# A nanobody against a DUF465 domain-containing protein

The surface this nanobody covers is a mostly helical patch of a DUF465 domain-containing protein from Alphaproteobacteria, where nonpolar side chains lie between charged ones. Every structure and effect here comes from a computed prediction of the interface, not from measurement.

Target sequence: MVAYDEGAEDFYYGGYAMSLEEMIDELKTKHQALEAAIDEQIHRPHPDDIEIASLKKQKLRIKDEIATITNQ

Starting nanobody: QVQLVESGGGLVQAGGSLTLSCVASGRTSSIKSMGWFRQAPGKEREFVAAIGLLLGDTNYADSVKGRFTISRDDAKNTVYLQMNSLKPEETAVYYCAASPRYSIERLAESPDYWGQGTQVTVSS

Predicted complex (target, then binder):
Amino acid sequence: MVAYDEGAEDFYYGGYAMSLEEMIDELKTKHQALEAAIDEQIHRPHPDDIEIASLKKQKLRIKDEIATITNQ
Amino acid sequence: QVQLVESGGGLVQAGGSLTLSCVASGRTSSIKSMGWFRQAPGKEREFVAAIGLLLGDTNYADSVKGRFTISRDDAKNTVYLQMNSLKPEETAVYYCAASPRYSIERLAESPDYWGQGTQVTVSS
Repeated sequence: MVAYDEGAEDFYYGGYAMSLEEMIDELKTKHQALEAAIDEQIHRPHPDDIEIASLKKQKLRIKDEIATITNQ
Repeated sequence: QVQLVESGGGLVQAGGSLTLSCVASGRTSSIKSMGWFRQAPGKEREFVAAIGLLLGDTNYADSVKGRFTISRDDAKNTVYLQMNSLKPEETAVYYCAASPRYSIERLAESPDYWGQGTQVTVSS
């Protein structure tokens, strides 16, 4: 079925043509990686505040991208 | 265990354009950010541009903003520096750099890996 293909063409991501569903799954995987990286930083004896801030910004950007793609 | 190899350097006239490439190899999955630095004769190495490899966020030195563009091709583990409107004072050895940090600010401050450099010469 092509229900998730409404009004959208295949998107390029990582140099490959991808369906919208595949693109959302890739973004969710990146979000999970960022959450794991934040958790690892927070548990260090000397957490890196600049790195944590960057990770949080990137995580927010992914959340916004998913919301845009899914019209939320 | 990470190797960075630059290419694309050469001689170009002032006002011209040049694209540098940096190919990463080895344990590239640990690299989260990449960038470019340059060192002119008799000067300290200075930051030029950085890109985060997860989302493509970028940062540029003020002196190159609007003229240089950093980009990536994740499938080829390659980062590019498109340099437009080149000036003679931008003659330098350009170095690719990389870091396991996601923060491009940390890359700009203290990269972990360096390439061997490629010479760019801008003539009048």

Numbering is sequential along each chain. Two binder loops form most of the interface. In CDR2, L54 rests on target K30 and L34, while L55 meets target Q58, R61 and I62. In CDR3, Y102 lies against target L34, A37 and L55, R101 and S103 touch target E51, and R106 forms a salt bridge with target D48.

Each round makes replacements in the reference, the best binder so far, beginning with this one.

## CDR2 and CDR3 together

Round 1. The modeled complex suggests that L54->D + R101->E + R106->W greatly loosens binding relative to the reference. The variant cannot be placed reliably, so its contacts are unknown. Plausibly, aspartate suits target L34 poorly, glutamate repels target E51, and tryptophan forfeits the salt bridge.

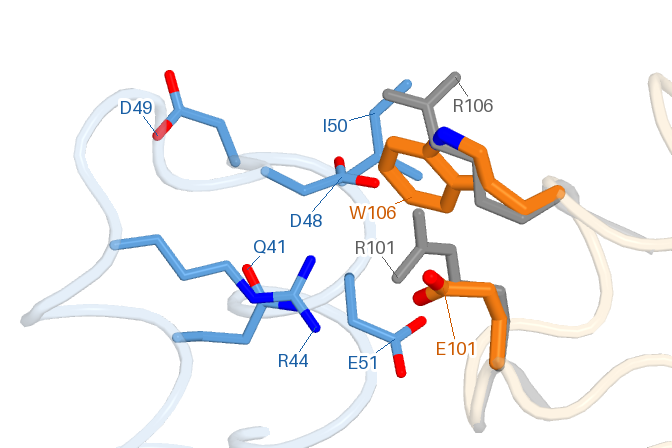
R101->E and R106->W overlaid on the reference pose near target R44, D48 and E51, with old side chains gray, new ones orange and target residues blue. Throughout, dashed lines are the polar contacts of just the one model drawn; the text goes by what most predictions agree on, which may be fewer bonds.

Round 2. L54->Y + L55->I + Y102->Q on the binder sends predicted binding far below the reference, with no dependable pose. Glutamine lacks the ring that covers target L34, A37 and L55, although either CDR2 replacement could also contribute.

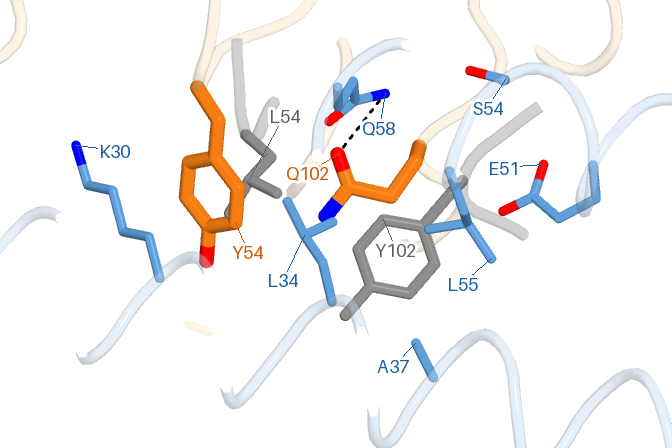
Y102->Q and L54->Y with target K30, L34, A37 and L55.

Round 3. L55->F + R101->G + Y102->F gives a much worse predicted binder, whose placement is uncertain. Glycine removes the side chain touching target E51 and may make CDR3 floppier. Position 102 keeps its ring but loses its hydroxyl, and position 55 gains bulk. These effects cannot be separated.

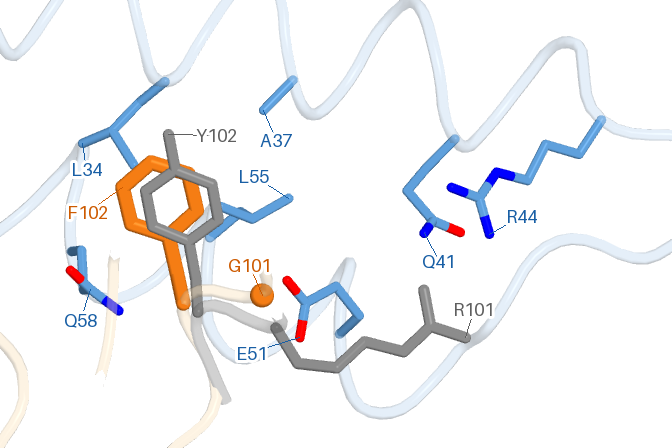
Y102->F and R101->G with target L34, A37, R44 and E51.

Round 4. When L54->D + Y102->M is introduced, the modeled complex is far weaker and has no clear arrangement. Both original residues touch target L34, so a charge and a flexible chain may cover this nonpolar spot poorly.

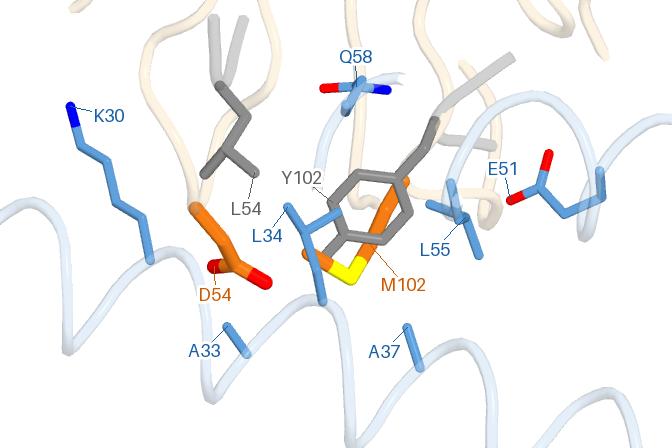
Y102->M and L54->D with target K30, L34 and A37.

Round 5. The L54->F + S103->R + R106->K variant is predicted to perform far worse than the reference. No trustworthy pose emerges. Phenylalanine or arginine may crowd the interface, while lysine keeps the positive charge but may reach target D48 less well.

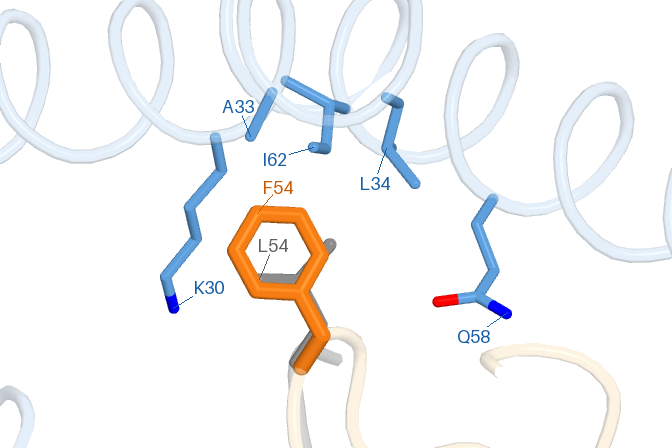
L54->F overlaid on the reference pose near target K30, A33 and L34.

Round 6. Predicted binding after L55->Y + D57->G + R106->K is much worse than that of the reference, and the new contacts cannot be assigned. Binder D57 only grazes target Q58 and R61, but glycine could loosen the loop just as it must accommodate a bulky tyrosine. R106->K again has companions, leaving its own cost unknown.

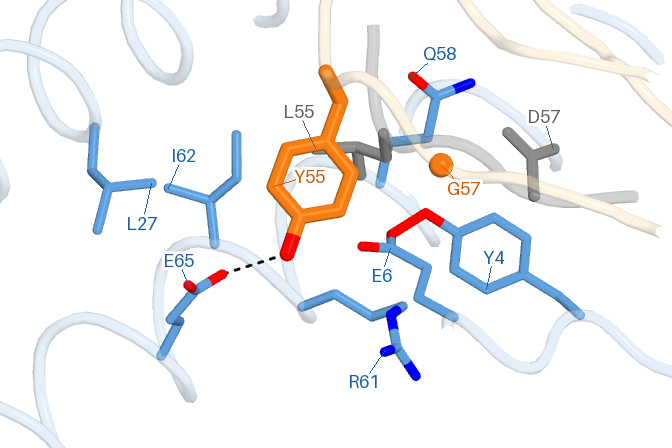
L55->Y and D57->G with target Q58, R61 and I62.

## CDR1, off the contact surface

Round 7. The modeled complex suggests that S33->T tightens binding relative to the reference. Threonine adds a methyl group, but neither residue touches the target consistently, so contacts do not explain the gain. T33 is carried forward in the new reference.

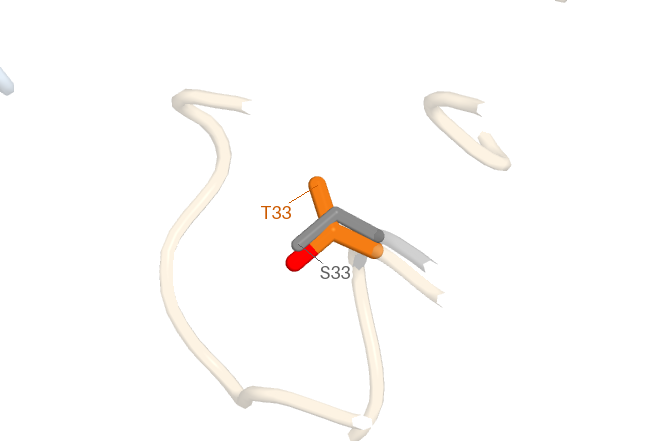
S33->T, with no target residue near enough to draw.

## The acidic patch and the neighboring helices

Round 8. E105->N + R106->E on the binder brings predicted binding sharply down, leaving no reliable pose. Binder E105 only brushes target I50, whereas R106 leans on it and pairs with target D48. Turning that attraction into repulsion is the likelier cause.

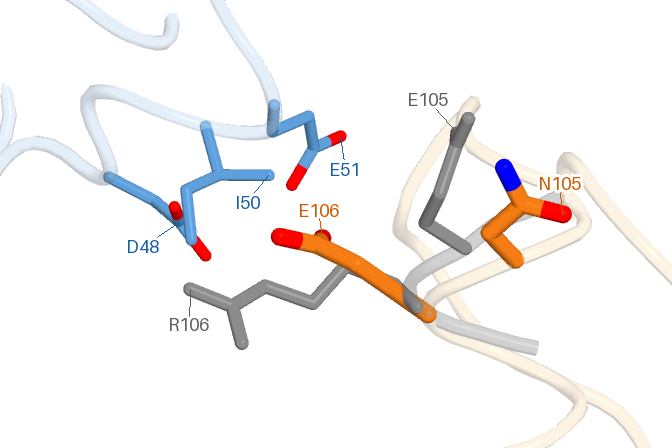
R106->E and E105->N with target D48, I50 and E51.

Round 9. L54->Q makes a worse predicted binder. The backbone hydrogen bond to target K30 survives, but the packing against target K30 and L34 disappears. This single replacement suggests that leucine's nonpolar side chain contributes something the backbone cannot.

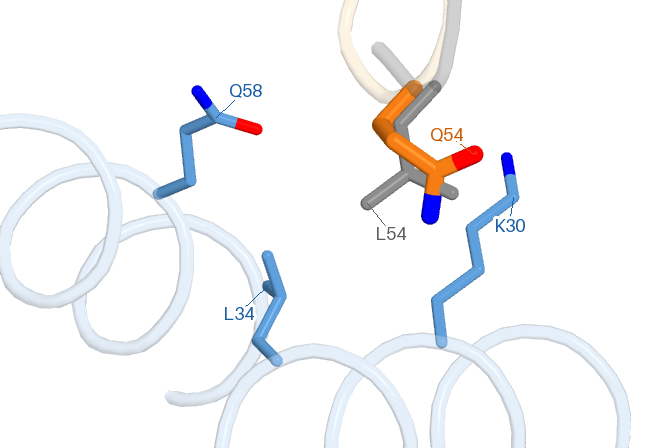
L54->Q with target K30, L34 and Q58.

Round 10. With D57->Y + Y102->H, the computed complex is weaker. Y57 gains a hydrogen bond to target K57 and lies against K57 and R61, while binder L55 loses its packing on that arginine. H102 keeps backbone hydrogen bonds to target E51 and Q58 and still touches target L55, but no longer L34 or A37. The lost nonpolar cover may outweigh the new contacts.

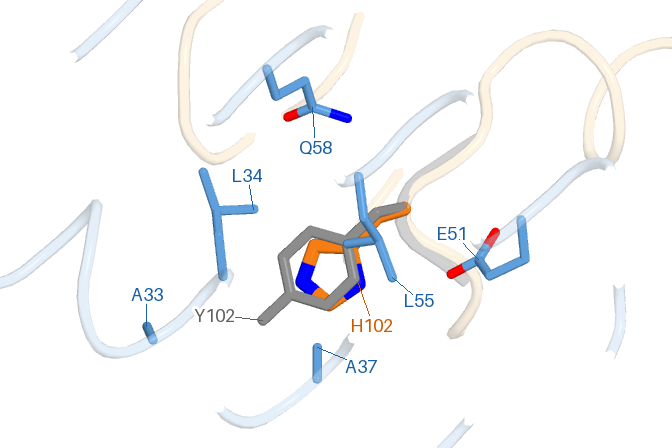
Y102->H with target L34, A37, E51 and L55.

Round 11. The L55->I + D57->E + S103->H variant is predicted to outperform the reference. I55 leaves target R61, keeps Q58 and I62, and gains packing on K30 and L34 plus a backbone hydrogen bond to K30. The longer E57 hydrogen-bonds to target Q58. H103 retains the backbone bond to target E51 and settles against I50 and S54.

Other binder residues adjust. L54 trades target K30 for A33, Y102 loses target L34, and R106 adds a salt bridge to target E51. The gain may reflect this overall reseating, and no single replacement can take credit. All three enter the reference.

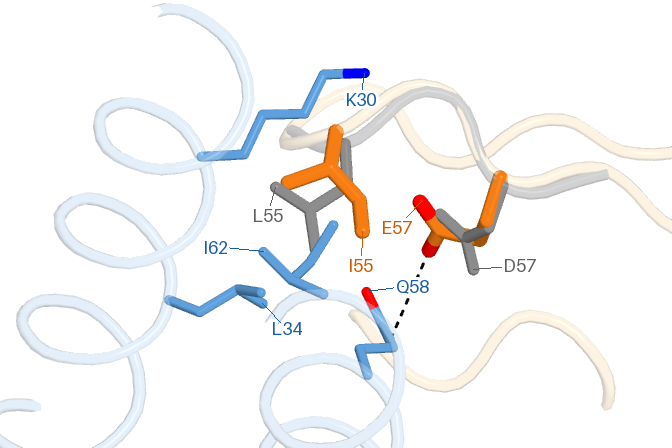
L55->I and D57->E near target K30, L34, Q58 and I62, with the earlier binder overlaid on the variant's pose.

## The flanks of CDR3 and the tip of CDR2

Round 12. Predicted binding after R101->Y + E109->K + S110->G is about level with the reference, which stays unchanged. Tyrosine touches target E51 as arginine does, and binder positions 109 and 110 make no lasting contact before or after. Binder H103 gains a hydrogen bond to target S54, without evident net benefit.

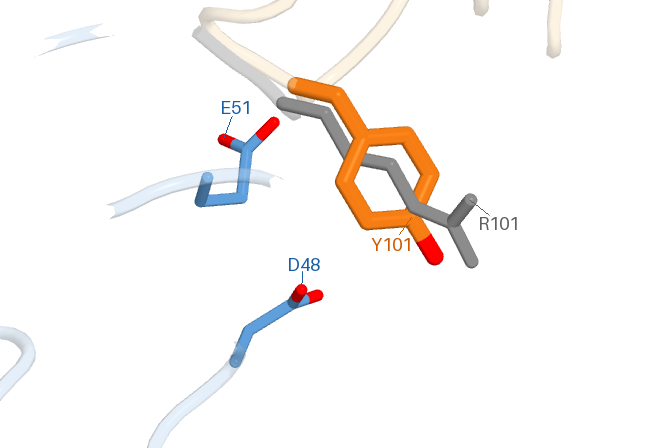
R101->Y with target D48 and E51.

Round 13. The modeled complex suggests that L54->G greatly loosens binding, and the binder has no convincing placement. Glycine removes the side chain covering target A33 and L34 and frees the backbone, either of which could explain a larger loss than with glutamine.

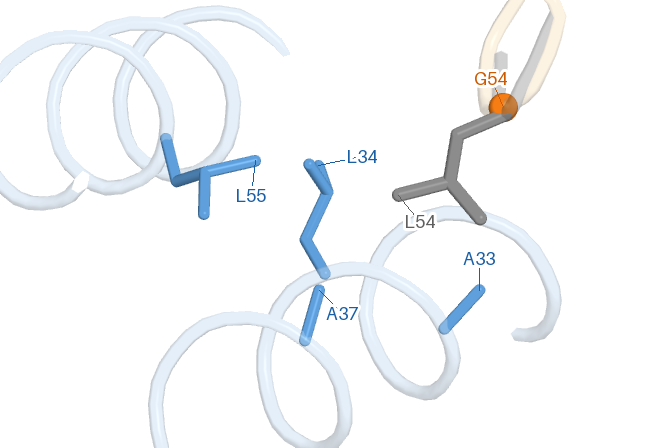
L54->G overlaid on the reference pose near target A33 and L34.

Round 14. R101->Y + A108->K on the binder raises predicted binding, and both join the reference. Y101 keeps the contact with target E51, and binder H103 again gains its bond to target S54. Neither residue at 108 has a steady target contact. Round 12 shows the same contact changes without a gain, so they do not explain the difference. K108 may help indirectly, or the other replacements in that round may mask a benefit of Y101.

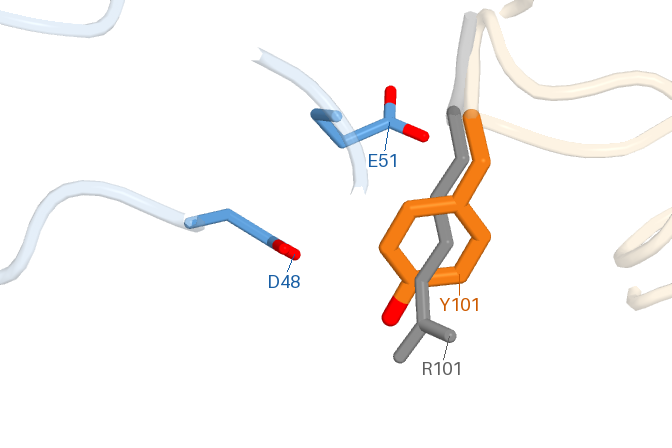
R101->Y beside target D48 and E51.

Round 15. I55->L + E109->K + S110->G yields a much worse predicted binder. Leucine still touches target K30, L34 and Q58, but loses I62 and the backbone bond to K30. Binder positions 109 and 110 remain without stable contacts. Isoleucine branches closer to the backbone and may fit this pose better, although the other two replacements could share the blame.

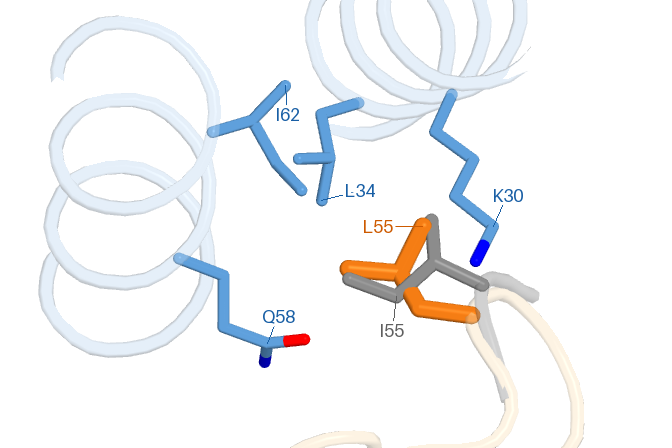
I55->L with target K30, L34, Q58 and I62.

Round 16. When I55->Q + E57->L is introduced, the predicted complex is far weaker, with no settled geometry. Binder E57 only skims target Q58 in the current reference, so suspicion falls mainly on placing polar glutamine against target L34 and I62.

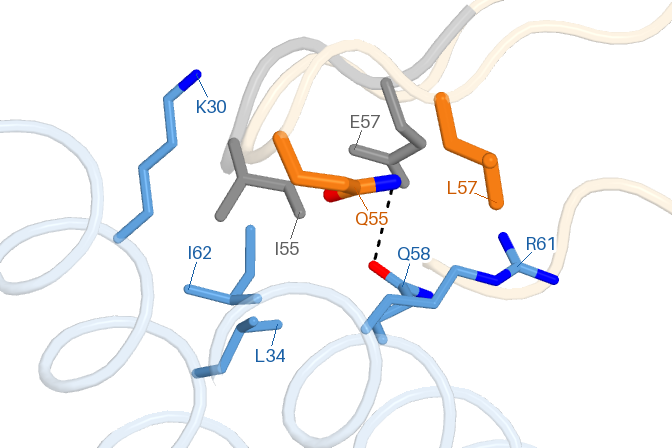
I55->Q and E57->L with target L34, Q58, R61 and I62.

Round 17. The I55->D + Y101->L + R106->D variant is predicted to perform far worse than the reference and cannot be positioned reliably. One aspartate would face a nonpolar patch, and the other would confront target D48 and E51 with like charge. The effect of losing the ring at binder position 101 is not isolated.

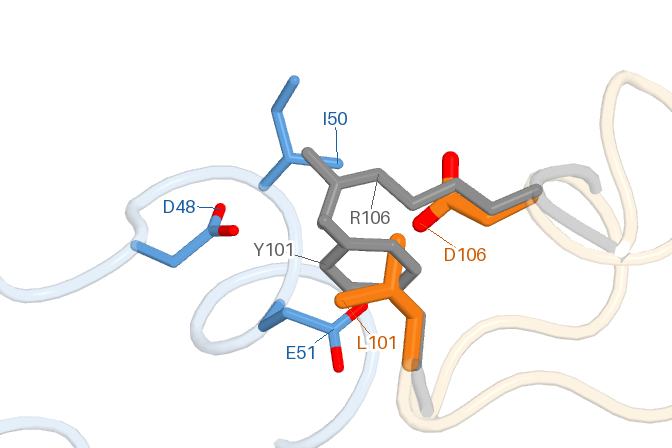
R106->D and Y101->L overlaid on the reference pose near target D48, I50 and E51.

## The whole interface

The best design is the reference from round 14, carrying S33->T + L55->I + D57->E + R101->Y + S103->H + A108->K. It is predicted to bind far better than the starting nanobody, with a confidently modeled interface.

Final sequence: QVQLVESGGGLVQAGGSLTLSCVASGRTSSIKTMGWFRQAPGKEREFVAAIGLLIGETNYADSVKGRFTISRDDAKNTVYLQMNSLKPEETAVYYCAASPYYHIERLKESPDYWGQGTQVTVSS

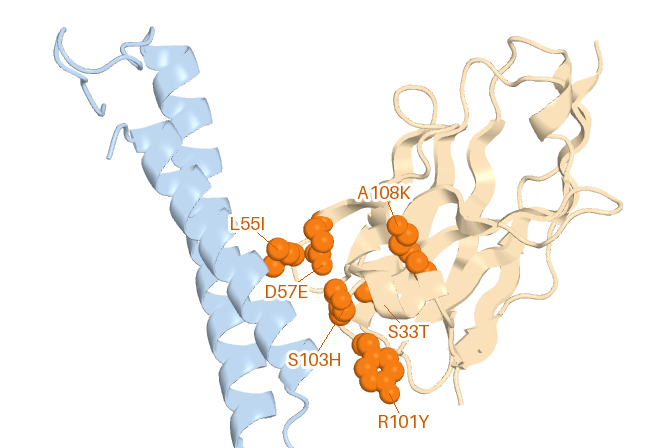
The final complex, with the target pale blue, the binder pale orange and side chains that differ from the start as orange spheres.

In CDR2, the predictions favor branched nonpolar side chains: L54 over target A33 and L34, and I55 against target K30, L34, Q58 and I62.

In CDR3, they favor rings followed by a positive charge. Y101 touches target E51, Y102 covers target A37 and L55, and H103 meets target I50 and S54. Both Y102 and H103 make backbone hydrogen bonds to target E51, while R106 pairs with target D48 and E51. Away from the contacts, T33 is favored for reasons that remain unclear.

The predictions argue most directly against glycine or glutamine at binder position 54. On the less certain evidence of combined replacements, they also discourage polar or acidic residues at 55, giving up tyrosine at 102, and replacing arginine at 106, especially with an acid.